Reading a predicted antibody interface on an archaeal/bacterial C-terminal peptidase domain, one mutation at a time

The target was a peptidase C-terminal archaeal/bacterial domain-containing protein from Actinomycetes, and the binder was an antibody Fv, a heavy and a light variable domain. All structures and all outcomes described here were computed, not measured in the laboratory, so whether any of these designs really binds is unknown.

Target sequence: MRLNVPAGTRTLTITASGGTGNADLYYSPTTWATTTSSTQRSTGTGNAETLTVANPPAGYNYISLYGSQAFAGASVKVQY

Starting design, heavy and light chains: VH: EVQLVESGGGLVKPGGSLRLSCAASGFTFSDYPMSWVRQTPEKRLEWVATILPDGTALYFPDSVQGRFTISRDNAKNSLYLQMNSLRAEDTAVYYCARVELIPEQLFLDSWGQGTTVTVSS VL: DIVMTQTPLSLSVTPGQPASISCKSSQSFLNPIIVIDANWYLQKPGQSPQLLIYLDSNRASGVPDRFSGSGSGTDFTLKISRVEAEDVGVYYCLQSNVPPPTFGGGTKVEIK

Backbone model:
């Protein structure tokens, strides 16, 4: 998922919730967020995950959901 | 030349099972996410599932959860969809598709010819 | 889920004339930080869908320059500058930024 972050944004809060299975959140300020390219991740049990990014760069930022196990129906909320 | 060839479709009664296969050639299969997309008789397209190069699976319609299993065999350049507990609403043409991983988002850059699944009593 | 609404549902075009197809996302940008892009596919009669345009405006390999895409926010447009007989079929838009990925309902283009 690609975000267009406004200049001067102090905090991005990314929350995954709902659905079934186990999904993890990944964030990258520069490219597609993968297990290898991400700069931050939230890895818990289930789909309830939260990332807080301080002082994100303006412009395109990237968020991905990946599961070490199957997951479905998870929602992603972004606050800035 | 990218080629994707689906097989395994057919007529099946509700509650039955089918296993779809997709043979891939013309690219490094193990580098690409692969997907199944279905087209209903009403010509609507629905993205069913995606499997990442490492075997991580994503399922999109809630109705397929626990009934369908996407898998891949990178050594055989093959993608599979195991469909169990089939329902009339699963009647569709099932396409194998390659997902392009360009930095900004996922999209389907190559499609097979499709295999028809008909679920009818 | 994001609904992609295409208009018109069908379009009858004289050869050599322009055509325009609209795709609108159901996500009002209540959260304007989330970016939606459109990808466009053509399904010719008896064929599988083929990629035309990715990420709003980029033509896929081998796609003629009479096809162009544009748009941002919730509104996306595919244009054909001069419709040819080979352009007939059903056009679909796709968003794949917000899971689940979703297709538009299709626009049938035919020659009159």
């Amino acid at each position: 998922m690609r975000l267009n972050v406004p200049a001067g944004t102090r905090t991005l809060t990314i929350t995954a919730s709902g659905g079934t299975g186990n999904a993890d959140l990944y964030y990258s300020p520069t490219t597609w967020a993968t297990t290898t390219s991400s700069t931050q991740r939230s890895t818990g049990t289930g789909n309830a995950e939260t990332l807080t990014v301080a002082n994100p760069p303006a412009g395109y930022n990237y968020i991905s959901l990946y599961g070490s196990q199957a997951f479905a129906g998870a929602s992603v909320k972004v606050q800035y | 030349e990218v080629q994707l060839v689906e097989s395994g479709g057919g007529l099946v009664k509700p509650g039955g099972s089918l296993r779809l296969s997709c043979a891939a050639s013309g690219f490094t299969f193990s580098d690409y996410p692969m997907s199944w997309v279905r087209q209903t008789p009403e010509k609507r397209l629905e993205w069913v599932a995606t499997i990442l190069p490492d075997g991580t699976a994503l399922y999109f319609p809630d109705s397929v959860q626990g009934r369908f299993t996407i898998s891949r065999d990178n050594a055989k350049n093959s993608l599979y969809l195991q469909m169990n507990s089939l329902r009339a609403e699963d009647t569709a043409v099932y396409y194998c598709a390659r997902v392009e991983l360009i930095p900004e988002q996922l999209f389907l850059d190559s499609w097979g010819q499709g295999t028809t699944v008909t679920v009818s009593s | 889920d994001i609904v992609m609404t295409q208009t018109p549902l069908s379009l009858s075009v004289t050869p050599g004339q322009p055509a325009s197809i609209s795709c609108k996302s159901s996500q009002s940008f209540l959260n304007p930080i989330i970016v939606i892009d459109a990808n466009w596919y053509l399904q010719k009669p008896g064929q599988s869908p083929q990629l035309l345009i990715y990420l709003d405006s980029n033509r896929a390999s081998g796609v003629p320059d009479r096809f162009s895409g544009s748009g941002s926010g919730t509104d996306f447009t595919l244009k054909i500058s001069r419709v040819e007989a080979e352009d007939v079929g059903v056009y679909y838009c796709l968003q794949s930024n917000v899971p689940p990925p979703t297709f538009g309902g299709g626009t049938k283009v035919e020659i009159k």

Binder residues carry the prefix H: or L: for their chain, and target residues are called target residues. Numbers simply count along each chain from its first residue and do not follow an antibody numbering scheme.

In the starting model, both chains met the target. From the heavy chain, CDR-H2 placed H:L52 against target Y66 and H:L58 against target F71, while H:Q65, in the framework just beyond, lay on target A72. CDR-H3 set H:L101 and H:L106 against target W32, and H:E104 formed a salt bridge with target R2. The light chain worked mainly through CDR-L1, which ran beside the first strand of the target. There L:I33 and L:V35 made backbone-to-backbone hydrogen bonds with target N4 and R2, L:I33 also reached target L3, V5, P6, V78 and Y80, L:N31 bonded to the backbone of target V78, and L:D37 made a second salt bridge with target R2. In CDR-L3, L:N97 and L:V98 covered target M1, and the L:N97 side chain bonded to the backbone of target R2. The surface was thus a mixture: an aromatic residue and an arginine within reach of CDR-H3, exposed strand backbone, and loops of small residues near CDR-H2.

Trial 1 made the mutation H:L106->P in CDR-H3. With H:L106->P in place, the target was predicted to be engaged better than by the starting design, and the mutation was kept. Leucine had rested on target W32, and proline did the same. Elsewhere, H:D54 gained a hydrogen bond to target T35, H:T56 came to lie on that same threonine, and the H:Q65 side chain bonded to the backbone of target F71, while L:I33 gave up target V5 and V78. A likely reason is that proline, a rigid residue, kept a nonpolar surface on the tryptophan while restraining the loop.

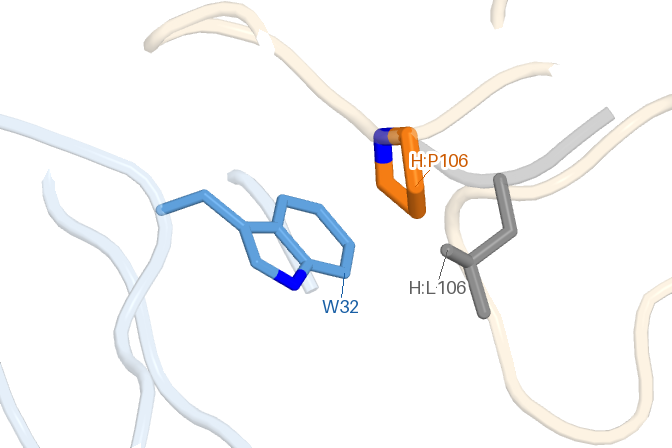
H:L106->P in CDR-H3, with the old side chain in gray, the new one in orange and target W32 in blue. In every panel, a dashed line is a polar contact in that particular model; a bond that most other predictions lack is treated as absent in the text.

Trial 2 made the mutation L:N97->R in CDR-L3. Following L:N97->R, the complex with the target was predicted to be far less stable, and the best design so far stayed as it was. Asparagine had lain against target M1 and R2 and bonded to the backbone of R2. The arginine could not be placed reliably in the model, so no new contacts can be read from it. Its positive charge, arriving near the equally positive target R2, probably counted against it, as may its greater length.

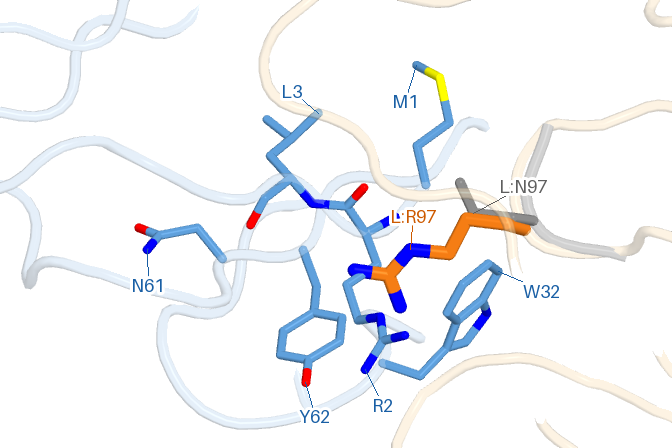
L:N97->R laid onto the earlier design's pose, near target M1, R2, L3, W32, N61 and Y62.

Trial 3 combined H:Q105->M in CDR-H3 with L:V35->Q in CDR-L1. With H:Q105->M + L:V35->Q, this binder was predicted to grip the target about the same as the best design so far, which was left unchanged. Methionine lay on target W32 as glutamine had. At L:35 the backbone hydrogen bond with target R2 survived, as did the packing on R2, but contact with target L3 and N4 was lost. The surviving backbone bond, which does not depend on the side chain, may explain why the change at L:35 was tolerated, though the pair was judged only together.

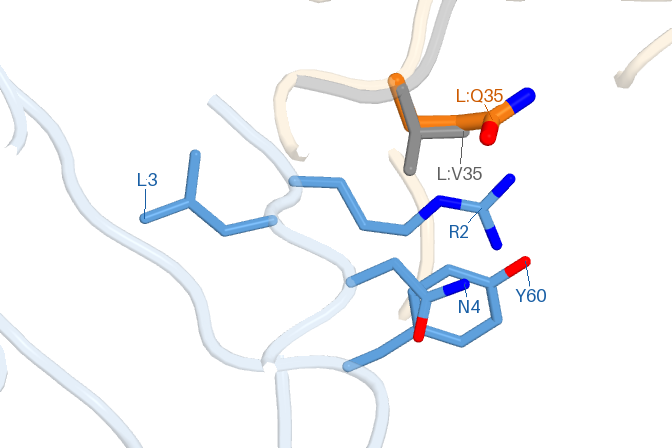
L:V35->Q in CDR-L1, beside target R2, L3, N4 and Y60.

Trial 4 combined H:Y59->Q in CDR-H2 with L:N31->Q in CDR-L1. The effect of H:Y59->Q + L:N31->Q on binding, judged against the best design so far, was predicted to be an improvement, and both mutations were carried forward. Tyrosine at H:59 had touched only target A70. Glutamine lay along target F71, A72, G73 and A74, and its side chain bonded to the backbone of G73 and A74. At L:31, glutamine kept the bond to the backbone of target V78 and also packed on that valine. Nearby, H:A57 and H:F60 gained backbone-to-backbone bonds with target G67 and F71, although H:L58 left F71. The flexible, polar glutamine at H:59 seems suited to a loop of small residues with exposed backbone, but the two mutations were never separated, so the gain cannot be assigned to either.

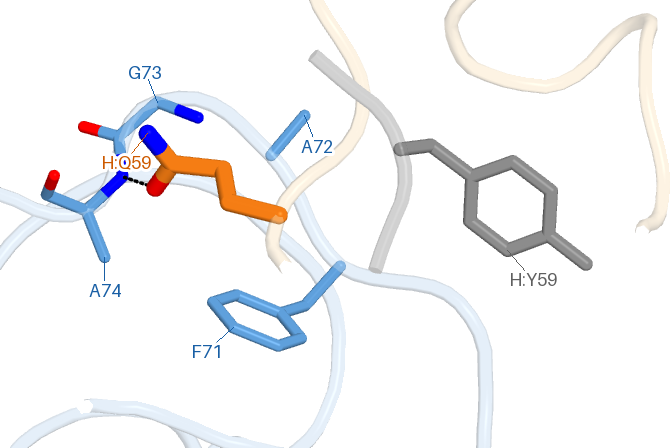
H:Y59->Q in CDR-H2, with the old binder laid onto the new pose, along target F71, A72, G73 and A74.

Trial 5 made the mutation H:E104->V in CDR-H3. With H:E104->V in place, the target was predicted to be engaged worse than by the best design so far, and glutamate was retained. Glutamate had lain against target R2; valine turned to target Y62 instead. The plain inference is that a negative side chain suits the neighborhood of a positive arginine, and that valine's new nonpolar contact did not make up for losing it.

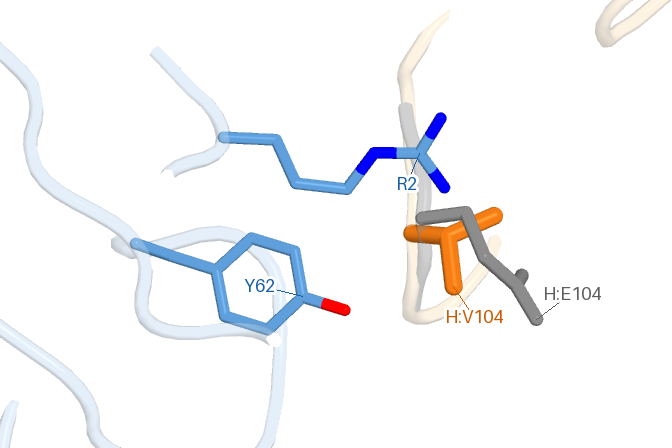
H:E104->V in CDR-H3, between target R2 and Y62.

Trial 6 made the mutation H:L101->S in CDR-H3. Following H:L101->S, the complex with the target was predicted to be far less stable, and leucine stayed. Serine still touched target W32, and H:P33 and H:L52 moved onto the same tryptophan, while H:P103 gained a backbone bond to target T31. These additions did not rescue the design. Serine is small and polar, so it probably offered the large aromatic ring much less nonpolar surface than leucine did.

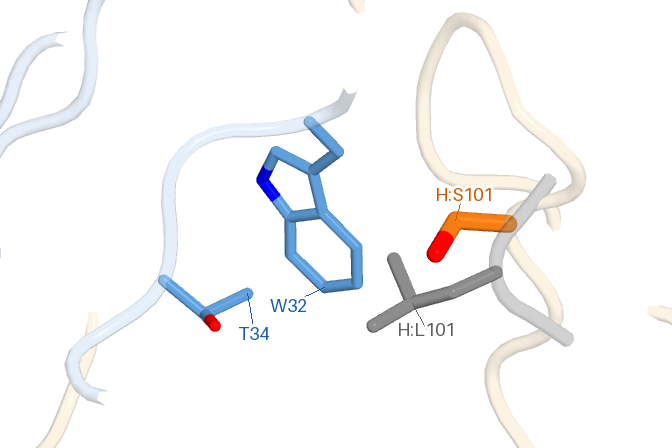
H:L101->S in CDR-H3, near target W32 and T34.

Trial 7 made the mutation L:N97->A in CDR-L3. With L:N97->A, this binder was predicted to grip the target far worse, and asparagine was kept. In the best design so far, L:N97 had only light contact with target M1 and W32, and alanine even gained a backbone-to-backbone bond with M1. The contacts therefore do not explain the size of the loss. Alanine lacks the polar group of asparagine, which may matter in ways the listed contacts miss.

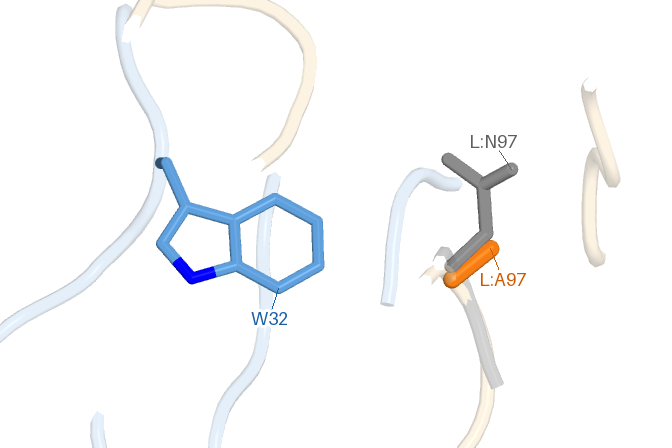
L:N97->A in CDR-L3, near target W32.

Trial 8 combined H:D54->Y in CDR-H2 with H:P103->F in CDR-H3. The effect of H:D54->Y + H:P103->F on binding, judged against the best design so far, was predicted to be a large reduction, and neither mutation was kept. Aspartate had made a hydrogen bond to target T35; tyrosine packed on target T36 instead. Proline had lain on target T31 and shared a backbone-to-backbone bond with target W32; phenylalanine kept only a faint contact with target Y62. H:Q59 also lost part of its hold on target A72, G73 and A74. Two bulky aromatic rings probably disturbed the fit, but the trial cannot say which did more harm.

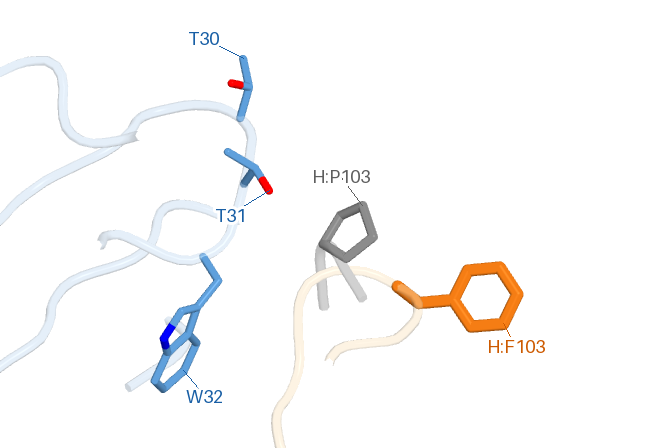
H:P103->F in CDR-H3, near target T30, T31 and W32.

Trial 9 made the mutation H:L58->R in CDR-H2. With H:L58->R in place, the target was predicted to be engaged worse than by the best design so far, and leucine remained. Leucine had packed on target Y66. Arginine instead took up a backbone-to-backbone bond with target G67, which H:A57 gave up, and its side chain bonded to the backbone of target S68. The contacts of H:D54 and H:T56 with target T35 disappeared. A long, charged side chain probably suited this spot beside a tyrosine less well than a compact nonpolar one.

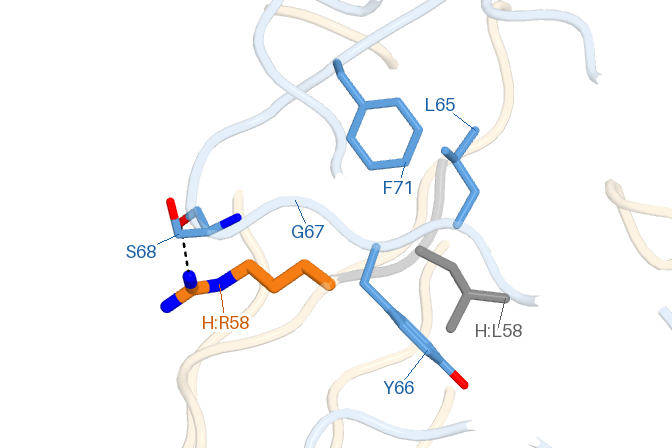
H:L58->R in CDR-H2, near target L65, Y66, G67, S68 and F71.

Trial 10 made the mutation L:P32->F in CDR-L1. Following L:P32->F, the complex with the target was predicted to be far less stable, and proline was retained. Proline had only grazed target Y80, and the phenylalanine had no dependable position in the model. So slight a contact does not account for so large a loss; the size of the new ring may have upset the loop.

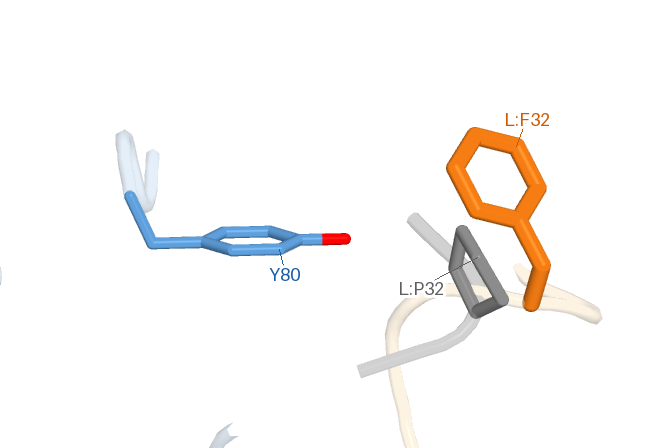
L:P32->F laid onto the earlier design's pose, near target Y80.

Trial 11 made the mutation H:P106->T in CDR-H3. With H:P106->T, this binder was predicted to grip the target worse than the best design so far, and proline stayed. Threonine still lay on target W32, H:P103 gained a backbone bond to target Y62, and L:V35 gained contact with target L3, while L:Q31 no longer packed on target V78. Since the contact with W32 persisted, what was missed was perhaps the rigidity of proline, which neither threonine nor the original leucine provides.

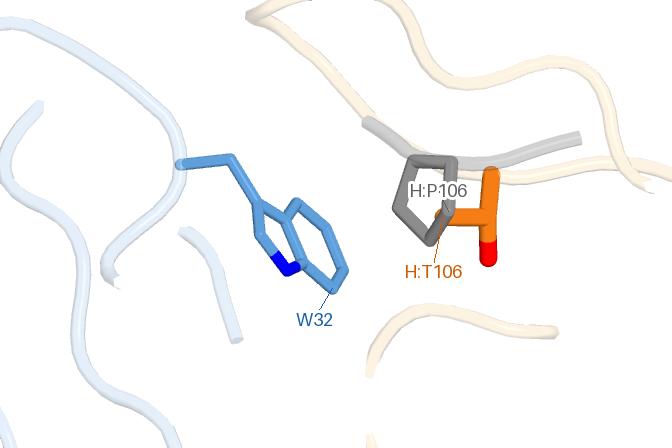
H:P106->T in CDR-H3, against target W32.

Trial 12 combined H:L101->M with H:I102->W, neighbors in CDR-H3. The effect of H:L101->M + H:I102->W on binding, judged against the best design so far, was predicted to be probably a reduction, and the pair was not adopted. Methionine packed on target W32 as leucine had, and tryptophan at H:102 touched W32 as faintly as isoleucine had. The only listed loss was the contact of H:P103 with target T31. That is thin evidence for a cause, and the doubtful outcome belongs to the pair.

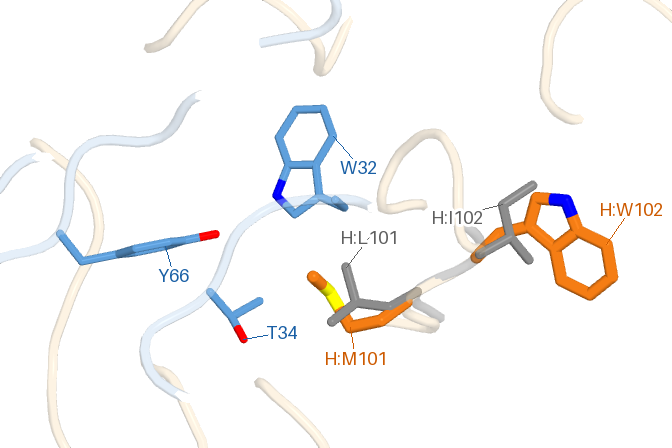
H:L101->M + H:I102->W in CDR-H3, near target W32, T34 and Y66.

Trial 13 combined H:L101->D in CDR-H3 with L:S96->R in CDR-L3. With H:L101->D + L:S96->R in place, the target was predicted to be engaged far worse than by the best design so far, and both positions kept their residues. Aspartate only brushed target W32, where leucine had packed. L:S96 had been at the edge of W32, and arginine settled on no lasting contact. H:E104 also lost target R2, and H:Q59 lost target G73. A charged group is a poor substitute for leucine against an aromatic ring, which may be part of the reason, though the arginine's share is unknown.

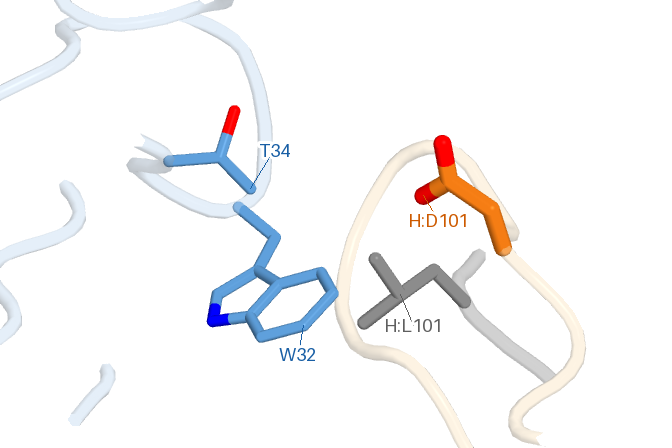
H:L101->D in CDR-H3, near target W32 and T34.

Trial 14 made the mutation H:L58->F in CDR-H2. Following H:L58->F, the complex with the target was predicted to be less stable, and leucine was kept again. Phenylalanine left target Y66 for S68 and Q69, and took over the backbone bond with target G67 from H:A57. H:Q59 gained contacts with target L65 and Y66, but H:D54 and H:T56 again lost target T35. Phenylalanine is nonpolar, so polarity cannot be the whole story at H:58; a side chain larger than leucine probably shifted this stretch of CDR-H2.

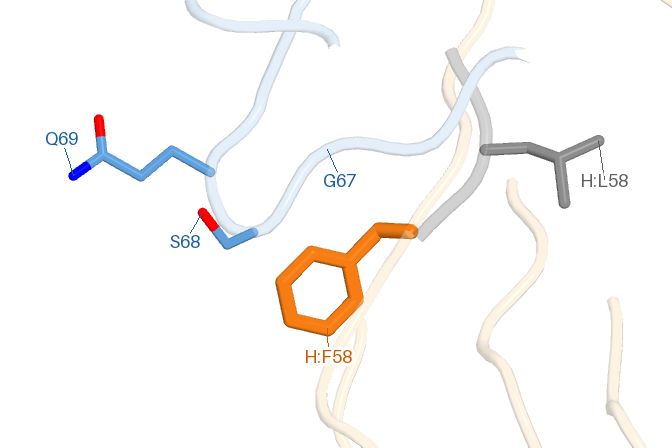
H:L58->F in CDR-H2, with the old binder laid onto the new pose, near target G67, S68 and Q69.

Trial 15 made the mutation H:A57->I in CDR-H2. With H:A57->I, this binder was predicted to grip the target better than the best design so far, and isoleucine was carried forward. The backbone-to-backbone bond with target G67 was preserved, and the larger side chain added packing on target Q69 and A70. H:Q59 gave up its contacts with target A72 and G73. The extra nonpolar surface of isoleucine probably outweighed that loss.

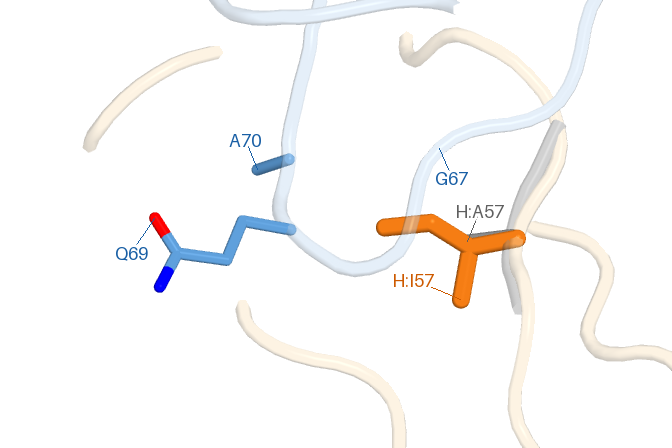
H:A57->I in CDR-H2, against target G67, Q69 and A70.

Trial 16 combined H:D54->E in CDR-H2 with L:I34->D in CDR-L1. The effect of H:D54->E + L:I34->D on binding, judged against the best design so far, was predicted to be a large reduction, and neither mutation was kept. H:D54 had bonded to target T35 and L:I34 had packed on target M1; neither replacement could be placed with any certainty. Putting a charge where isoleucine had met a nonpolar methionine was probably unfavorable, but the longer acid at H:54 may have contributed too.

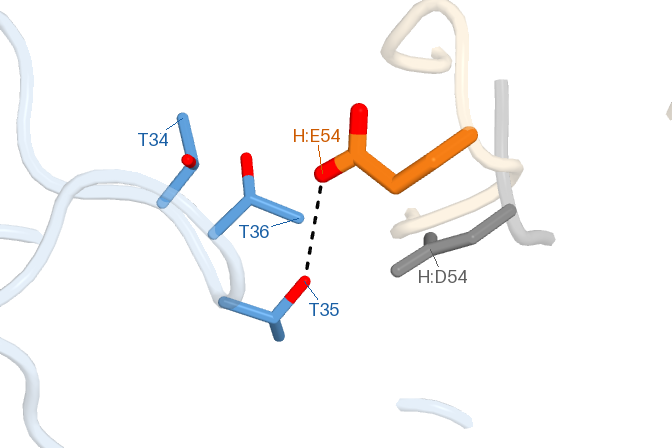
H:D54->E in CDR-H2, near target T34, T35 and T36.

The overall best was therefore the design reached in trial 15, which carried H:L106->P, H:Y59->Q, L:N31->Q and H:A57->I. It was predicted to bind far better than the starting design, and its modelled interface was a confident one.

Final design, heavy and light chains: VH: EVQLVESGGGLVKPGGSLRLSCAASGFTFSDYPMSWVRQTPEKRLEWVATILPDGTILQFPDSVQGRFTISRDNAKNSLYLQMNSLRAEDTAVYYCARVELIPEQPFLDSWGQGTTVTVSS VL: DIVMTQTPLSLSVTPGQPASISCKSSQSFLQPIIVIDANWYLQKPGQSPQLLIYLDSNRASGVPDRFSGSGSGTDFTLKISRVEAEDVGVYYCLQSNVPPPTFGGGTKVEIK

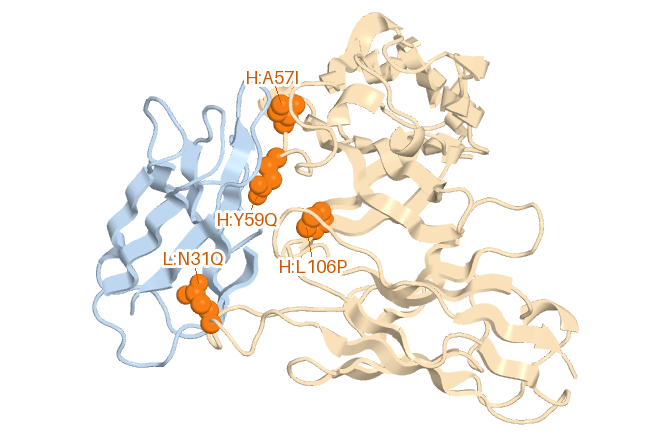
The whole final complex, with the target in pale blue, the binder in pale orange and the side chains that differ from the start as orange spheres.

What the predictions favor for this target is a binder that matches each patch with its own chemistry. Around target W32, they favor a nonpolar residue at H:101, where leucine outdid serine clearly and methionine only doubtfully, and proline at H:106, ahead of both leucine and threonine. Beside target R2, they favor the negative charge of H:E104. L:D37 also forms a salt bridge with R2, though it was never varied.

In CDR-H2, they favor leucine at H:58, where both a charged and a larger aromatic side chain did worse, and isoleucine at H:57, which adds nonpolar contact without losing the backbone bond to target G67. Glutamine at H:59 reaches the backbone of target G73 and A74, but its benefit is known only together with glutamine at L:31, which holds target V78. Aspartate at H:54 looks worth keeping for target T35, although both of its replacements were tried alongside other changes.

On the light chain, the backbone pairing of L:I33 and L:V35 with the target's first strand is central to the model. L:V35 seems able to change without clear cost, on the evidence of a paired trial. Asparagine at L:97 is favored over both arginine and alanine, and proline at L:32 over phenylalanine. The predictions advise against small polar or charged residues facing target W32, added positive charge near target R2, and bulk forced into closely fitted loops.